# A helical minibinder on a bacterial nucleotidyl transferase domain

The surface this binder covers runs from a helix bearing acidic side chains and a tyrosine, across a strand with a tryptophan, to a loop with a phenylalanine. It belongs to a bacterial polymerase nucleotidyl transferase domain-containing protein, and the 66-residue binder meets it mainly with its second and third helices.

Target sequence: MDQRQIEKPIKKFLSSIPKHVKVEKVVLFGSFSKNKATTASDIDVFIVSNSFIKWDEDKRLDMLYKASRFIEPEIHPWGITLDEWQSANEFSLIGQARKKGKSINYDP

Starting binder: DIVEAFRAAVRRVDPGSDPREILRLLRAVDDFIEANAPRMSEETLEELRDLVGELARILRRAYRRQ

Backbone model:
Amino acid sequence: MDQRQIEKPIKKFLSSIPKHVKVEKVVLFGSFSKNKATTASDIDVFIVSNSFIKWDEDKRLDMLYKASRFIEPEIHPWGITLDEWQSANEFSLIGQARKKGKSINYDP
Amino acid sequence: DIVEAFRAAVRRVDPGSDPREILRLLRAVDDFIEANAPRMSEETLEELRDLVGELARILRRAYRRQ
Repeated sequence: MDQRQIEKPIKKFLSSIPKHVKVEKVVLFGSFSKNKATTASDIDVFIVSNSFIKWDEDKRLDMLYKASRFIEPEIHPWGITLDEWQSANEFSLIGQARKKGKSINYDP
Repeated sequence: DIVEAFRAAVRRVDPGSDPREILRLLRAVDDFIEANAPRMSEETLEELRDLVGELARILRRAYRRQ
């Protein structure tokens, strides 16, 4: 995956997240699709923020998918807390993202 | 066969489904992986992870239809 090709879409996505959500980590991770070559344009992005502590998972996703609208390539966002990120079992989706994902730093 | 049960459940959801229903199923498969992965074959683990990927794609499309 070419980091420069996805840098601009990710920055646009992050700038669309409400300002009261303090983003602490951004981690890129591929999907579990059998057709990874044809879904290479689909980006899994984990947004780690303790602002999510009070949010149900569906509310986190509703906000994140709204922030990702009209962005190409398509983004699969996930919102998790720092504790959820650190404590996830290695076999879980979050654990796989922690093990195999690529942390990025963006200056909004 | 738990894999086939999950596969059947995945076939019953689509982007018109309630996103919360899709998310619950995705969580159920991921929780099963978490609980049982050390005792699974690599083939079974990969099959379940493929189902999670499929559910993630359906979920994205469901949120975009809202």

Every structure here is computed, and every verdict on binding comes from a prediction about the interface, with nothing measured. Each trial makes swaps in the binder and is compared with the parent sequence, the best design up to that point.

## The two ends of the interface

Trial 1. What happens with Asp30→Ser, Ile33→Thr and Tyr63→Trp?

Prediction: The modelled interaction gets much weaker, and no reliable pose emerges. In the parent sequence, Asp30 hydrogen-bonds to the backbone of target Leu93, Ile33 rests on target Phe91, and Tyr63 lies against target Leu61, Asp62 and Tyr65. Disturbing both ends at once may be too much.

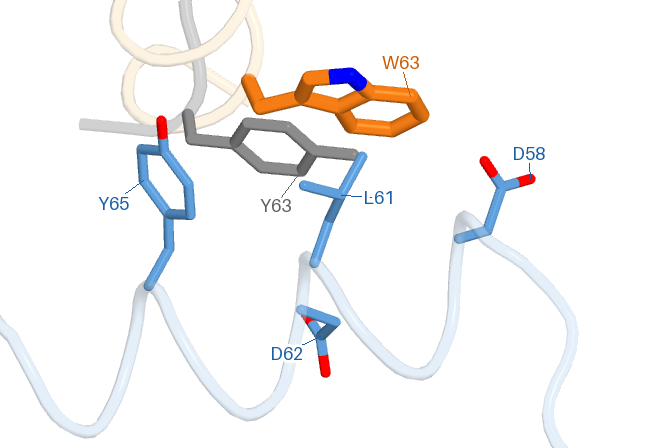
Tyr63→Trp beside target Asp58, Leu61, Asp62 and Tyr65, with the old side chain gray, the new one orange and target residues blue. These views use one predicted model apiece and draw its polar contacts as dashes; the text follows the consensus of the predictions, so the two can differ.

Trial 2. How do Leu23→Val, Arg27→Leu and Arg49→Glu fare?

Prediction: The calculation strongly disfavors them and leaves the pose uncertain. Valine is shorter than the Leu23 that touches target Glu57, Asp58 and Leu61, and leucine cannot keep Arg27's salt bridge to Glu57. Glutamate cannot donate Arg49's hydrogen bond to the backbone of target Phe91. Any of these could matter.

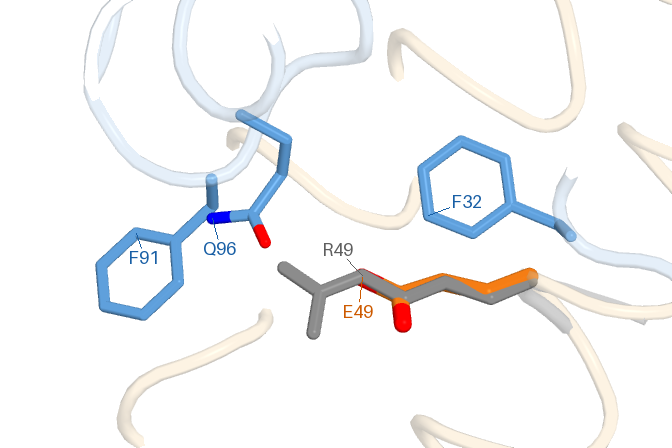
Arg49→Glu, laid onto the earlier pose, near target Phe32, Phe91 and Gln96.

Trial 3. What comes of Glu34→Gln and Ala56→Ser?

Prediction: The modelled interaction gets stronger, and both swaps enter the parent sequence. Gln34 keeps glutamate's contact with target Asn89 and adds Ser92, while Ser56 only grazes target Trp78, where alanine packed. An uncharged amide may suit this polar loop, though neither swap is tested alone.

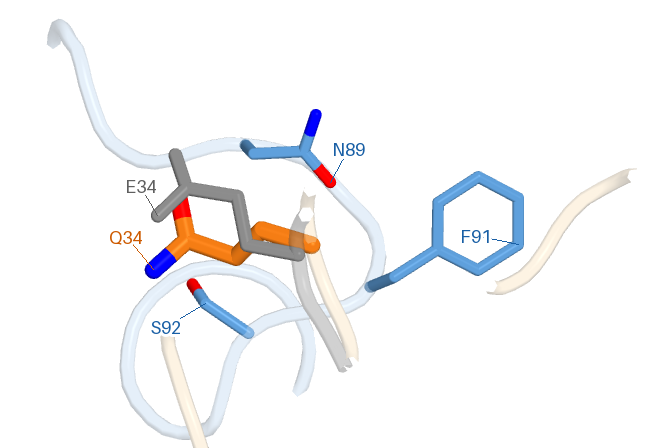
Glu34→Gln beside target Asn89, Phe91 and Ser92.

## Around the target's Tyr65

Trial 4. What does Arg64→Tyr do?

Prediction: It is favored by the calculation and carried forward. Arg64 only brushes the target in the parent sequence. Tyrosine packs against target Tyr65 and Arg69 and hydrogen-bonds to Ser68 and Arg69. A ring with a hydroxyl seems to suit this partly aromatic, partly polar patch.

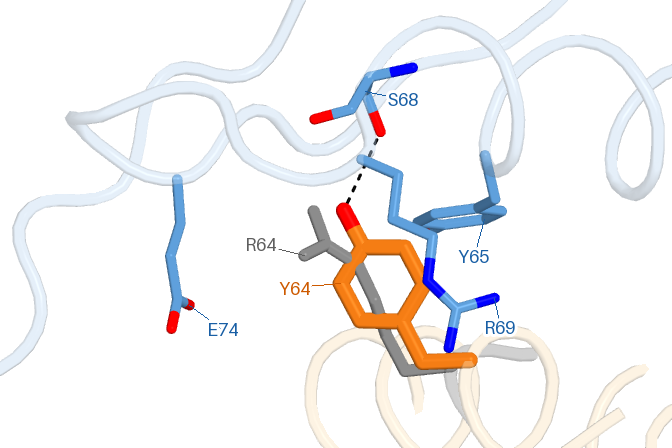
Arg64→Tyr among target Tyr65, Ser68, Arg69 and Glu74.

Trial 5. And Gln34→His with Asp50→Ile?

Prediction: The modelled interaction weakens sharply. His34 holds target Asn89 but loses Ser92, and binder Arg49 lets go of target Phe91 and Gln96. Position 50 makes no lasting contact either way. The stiffer ring may fit the loop poorly, or Ile50 may act indirectly.

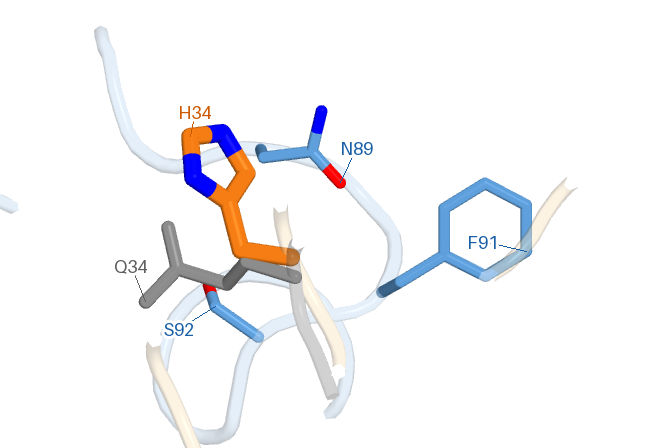
Gln34→His beside target Asn89, Phe91 and Ser92.

Trial 6. What is the effect of Tyr63→Arg?

Prediction: This swap is heavily disfavored by the calculation. Arginine forms salt bridges with target Asp58 and Asp62 but gives up tyrosine's contact with Leu61, and binder Tyr64 loses a hydrogen bond to target Arg69. In this parent sequence, exposed charge pairs apparently fail to repay the lost packing.

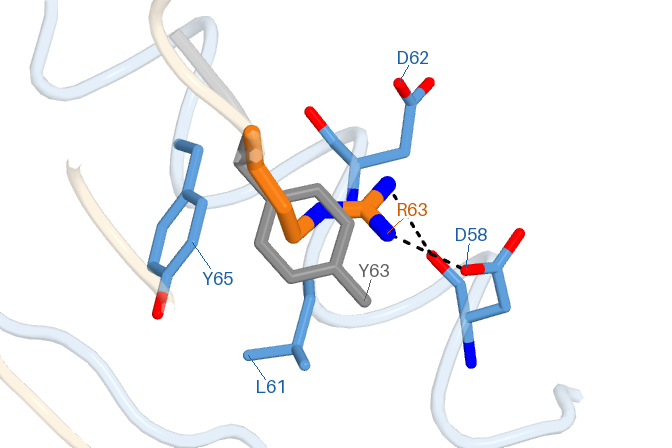
Tyr63→Arg near target Asp58, Leu61, Asp62 and Tyr65.

Trial 7. Where do Leu23→Met, Val52→Glu and Leu59→Arg lead?

Prediction: They lead to a weaker modelled interaction. Met23 loses target Leu61, and Glu52 reaches target Leu93, which valine did not. Arg59 packs against target Leu61, Tyr65 and Trp78 and hydrogen-bonds to Tyr65, where leucine hardly made contact. Placing charges against nonpolar groups may cost more than the new contacts return.

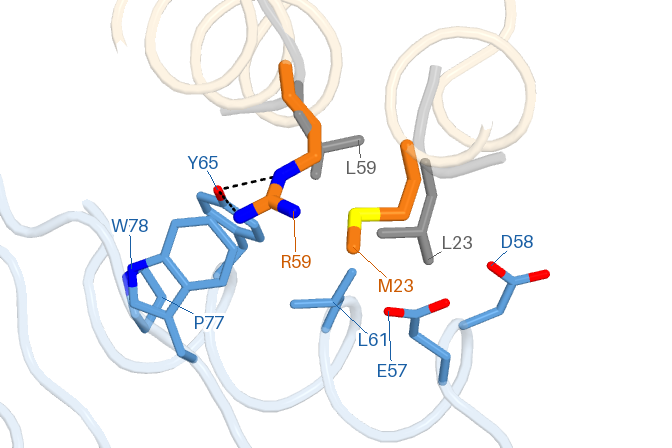
Leu59→Arg and Leu23→Met near target Glu57, Leu61, Tyr65 and Trp78.

Trial 8. What if Arg49→Ala accompanies Tyr63→Arg?

Prediction: The modelled interaction is far weaker. The binder shifts, Ala49 keeps neither of arginine's contacts with target Phe91 and Gln96, and Arg63 trades tyrosine's broad packing for a salt bridge to target Asp62. Since Tyr63→Arg alone is costly in this parent sequence, the result says little about alanine.

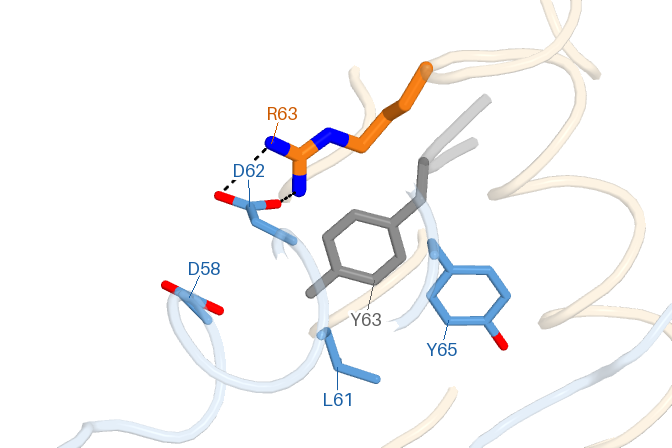
Tyr63→Arg near target Asp58, Leu61, Asp62 and Tyr65.

## Around the target's Trp78

Trial 9. How does the design respond to Arg49→Ala, Leu59→Phe and Arg60→His?

Prediction: The calculation favors the trio, which joins the parent sequence. In a shifted pose, Phe59 packs against target Leu61 and Trp78, which leucine only skimmed. His60 gives up arginine's salt bridge to target Glu74 but hydrogen-bonds to Tyr65 and Trp78 and touches His76 and Pro77. Ala49 sits against target Phe91, with a backbone hydrogen bond to Gln96. Two rings and a small side chain plausibly allow a closer fit, but the credit cannot be divided.

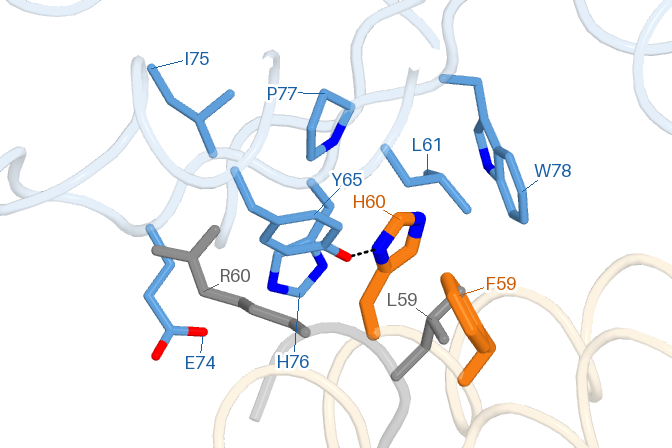
Arg60→His and Leu59→Phe near target Leu61, Tyr65, His76, Pro77 and Trp78.

Trial 10. What follows from Ala49→Ile?

Prediction: The modelled interaction gets weaker. Isoleucine still touches target Gln96 but loses the backbone hydrogen bond and the contact with Phe91. Binder Leu26 also parts from target Leu93, suggesting that a branched side chain props the surfaces apart in this pose.

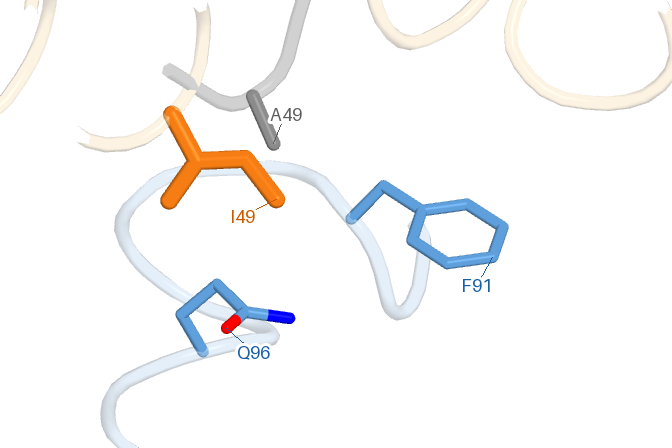
Ala49→Ile beside target Phe91 and Gln96.

Trial 11. What about Ile33→Val, Glu43→Ser and Tyr63→Arg?

Prediction: The combination is disfavored by the calculation. The shorter Val33 keeps target Phe91 but loses Asn89, and position 43 stays clear of the target. Arg63 retains target Tyr65, now tyrosine's only partner, and adds a salt bridge to Asp62. Looser packing on the loop may explain the decline.

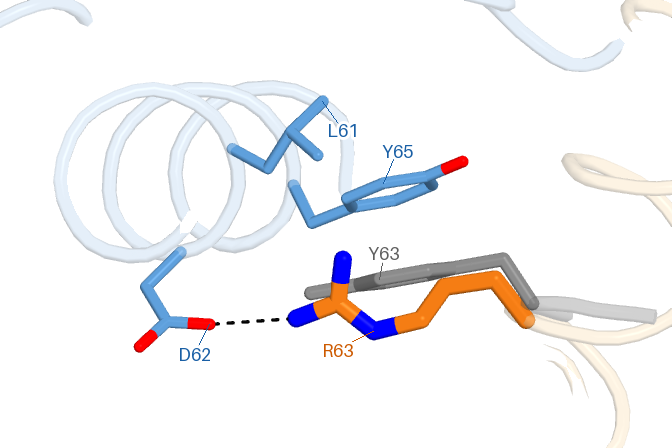
Tyr63→Arg near target Leu61, Asp62 and Tyr65.

Trial 12. How does Leu26→Lys turn out?

Prediction: The modelled interaction becomes much weaker. Leucine spans target Trp78 and Leu93, whereas lysine touches only Trp78, and binder Asp30 loses its backbone hydrogen bond to Leu93. This nonpolar site probably tolerates a charge badly.

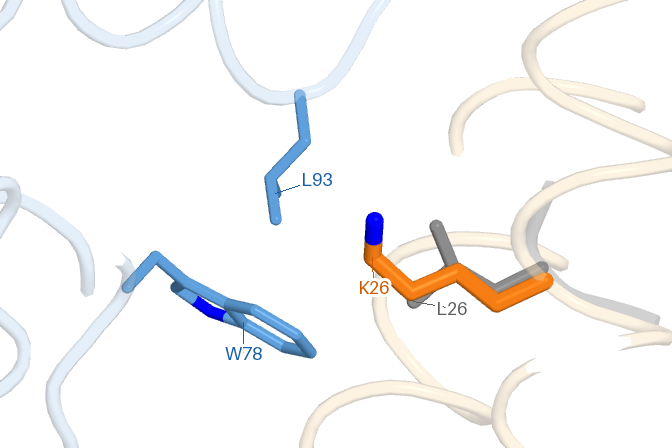
Leu26→Lys beside target Trp78 and Leu93.

## The target's Phe91 loop and its neighbors

Trial 13. What results from Asp31→Gly, Gly53→Leu and Tyr63→Arg?

Prediction: The modelled interaction strengthens, and all three pass into the parent sequence. Leu53 reaches target Phe29 and Gln96, where glycine made no steady contact. Position 31 stays off the interface, and Arg63 keeps target Tyr65 while pairing with Asp62. Given arginine's earlier showings, leucine filling a gap is the likeliest cause, although no trial isolates it.

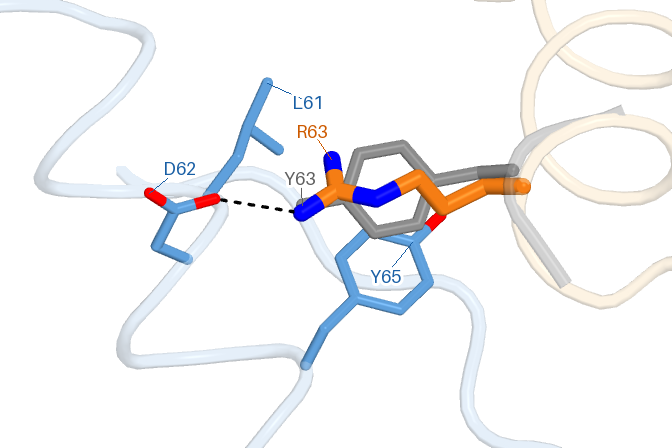
Tyr63→Arg near target Leu61, Asp62 and Tyr65.

Trial 14. What do Arg27→Lys, Ile33→Leu and Arg63→Ile bring?

Prediction: They bring a weaker modelled interaction. Lys27 preserves the salt bridge to target Glu57, but Ile63 cannot pair with target Asp62. As the pose shifts, Leu33 loses target Asn89 and only grazes Phe91. Isoleucine's shape may matter at 33, though the lost salt bridge could also contribute.

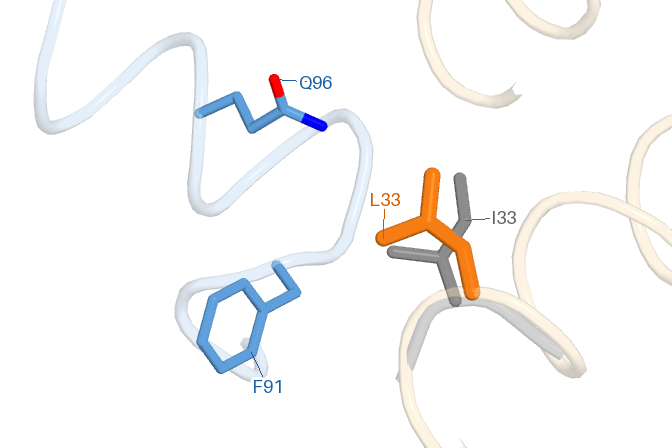
Ile33→Leu near target Phe91 and Gln96, with the old binder laid onto the new pose.

Trial 15. How do Val52→Ile and Arg65→Ala compare?

Prediction: The modelled interaction is essentially unchanged, and the parent sequence stays. Ile52 adds target Ser92 to valine's contact with Leu93, while binder Gln34 loses two hydrogen bonds to the target backbone, so the changes may cancel. Binder position 65 has no steady partner with either residue.

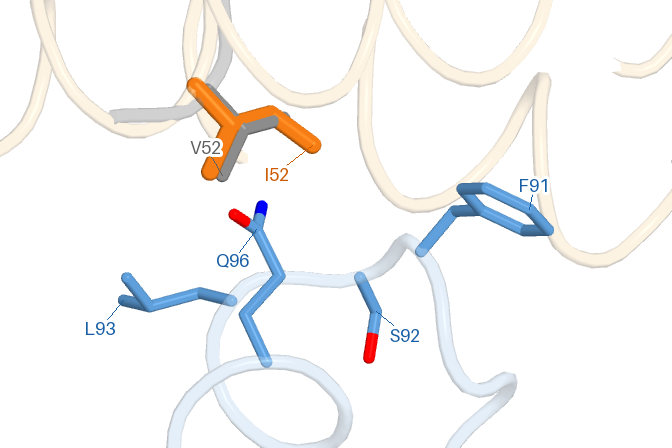
Val52→Ile near target Phe91, Ser92, Leu93 and Gln96.

Trial 16. What happens under Asp30→Leu, Ala37→His and Leu53→Ile?

Prediction: The calculation strongly disfavors the set and finds no dependable pose. Leucine's side chain cannot reproduce Asp30's hydrogen bond to the backbone of target Leu93. His37 adds bulk near target Asn89, and Ile53 reshapes the residue facing target Phe29. Their separate effects are unknown.

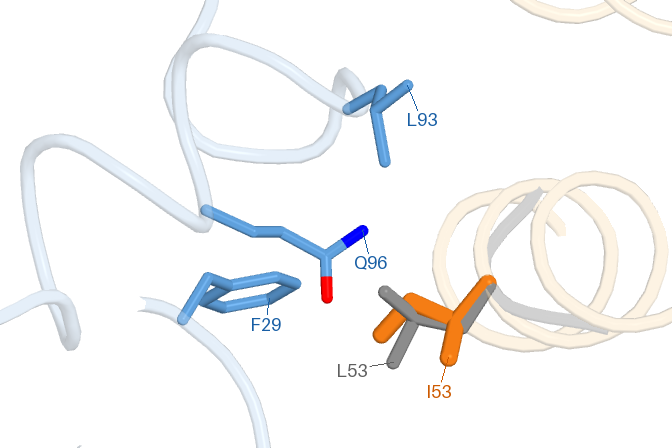
Leu53→Ile, laid onto the earlier pose, near target Phe29, Leu93 and Gln96.

Trial 17. And with Leu23→Glu, Asp30→Trp and Leu53→Ile?

Prediction: The modelled interaction weakens greatly, and the binder moves. Glu23 abandons target Trp78 and Glu57, perhaps repelled by the latter's charge. Trp30 touches target Leu93 without aspartate's hydrogen bond, and Ile53 keeps target Phe29 but loses Gln96.

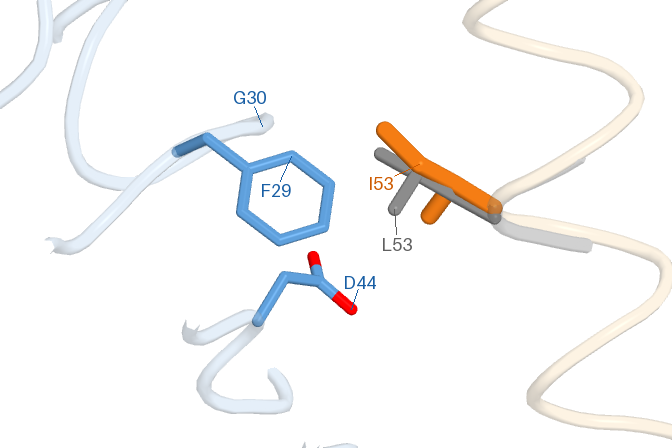
Leu53→Ile near target Phe29, Gly30 and Asp44, with the old binder laid onto the new pose.

## Along the binder's third helix

Trial 18. What is the outcome of Leu45→Phe, Glu46→Tyr and His60→Asn?

Prediction: They are heavily disfavored by the calculation, with no trustworthy pose. Leu45 and Glu46 both lie against target Phe91, which two larger rings may crowd. Asparagine can form hydrogen bonds but lacks the ring that His60 sets against target Tyr65 and Trp78.

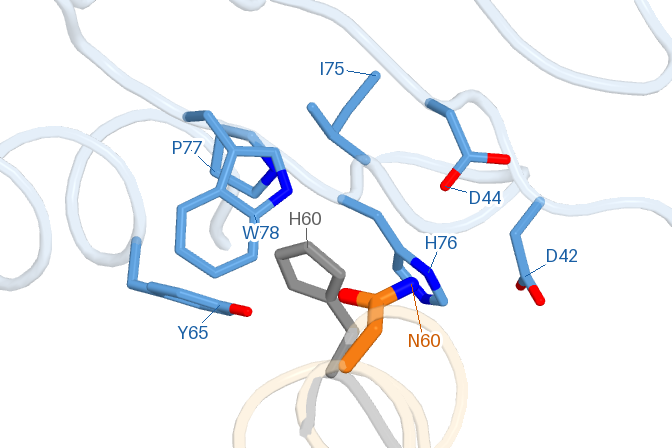
His60→Asn, laid onto the earlier pose, near target Tyr65, His76, Pro77 and Trp78.

Trial 19. What do Leu45→Phe and His60→Leu do together?

Prediction: The modelled interaction is far weaker, in a shifted pose. Phe45 keeps target Phe91 and adds Gln96. Leu60 touches target His76 and Trp78 but loses both of histidine's hydrogen bonds. Position 60 may need a ring that also hydrogen-bonds, though both replacements of histidine come with Phe45.

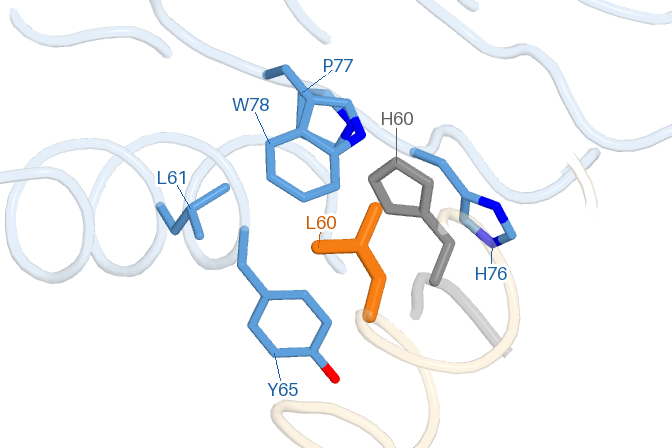
His60→Leu near target Leu61, Tyr65, His76, Pro77 and Trp78.

## What the target asks of a binder

The best design comes from trial 13 and carries the swaps of trials 3, 4, 9 and 13. Its interface is confidently modelled, and its predicted interaction is far stronger than the starting binder's.

Final binder: DIVEAFRAAVRRVDPGSDPREILRLLRAVDGFIQANAPRMSEETLEELADLVLELSRIFHRARYRQ

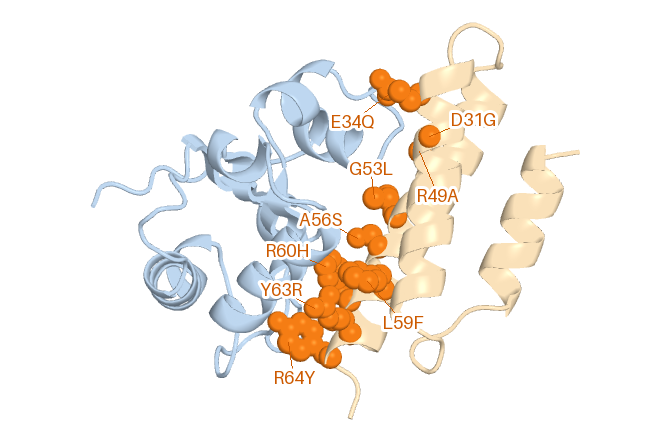
The final complex, with the target pale blue, the binder pale orange and side chains that differ from the start as orange spheres.

The predictions favor a nonpolar center, with binder Leu23, Leu26 and Phe59 around target Trp78, and Leu53 reaching target Phe29. Beside it they favor rings that hydrogen-bond: His60 toward target Tyr65 and Trp78, and Tyr64 toward target Ser68.

At the target's Phe91 loop, the favored binder offers Asp30 and Gln34 as partners for the backbone, Ile33 for packing and a small Ala49. At the acidic edge, binder Arg27 pairs with target Glu57 and Arg63 with target Asp62, although Arg63 is disfavored when tried alone.

The calculations argue against lysine at binder position 26 and, in the final pose, a branched side chain at 49. Less directly, since these swaps come in groups, they argue against charges at 23 or 59 and against replacing Asp30, Ile33 or His60.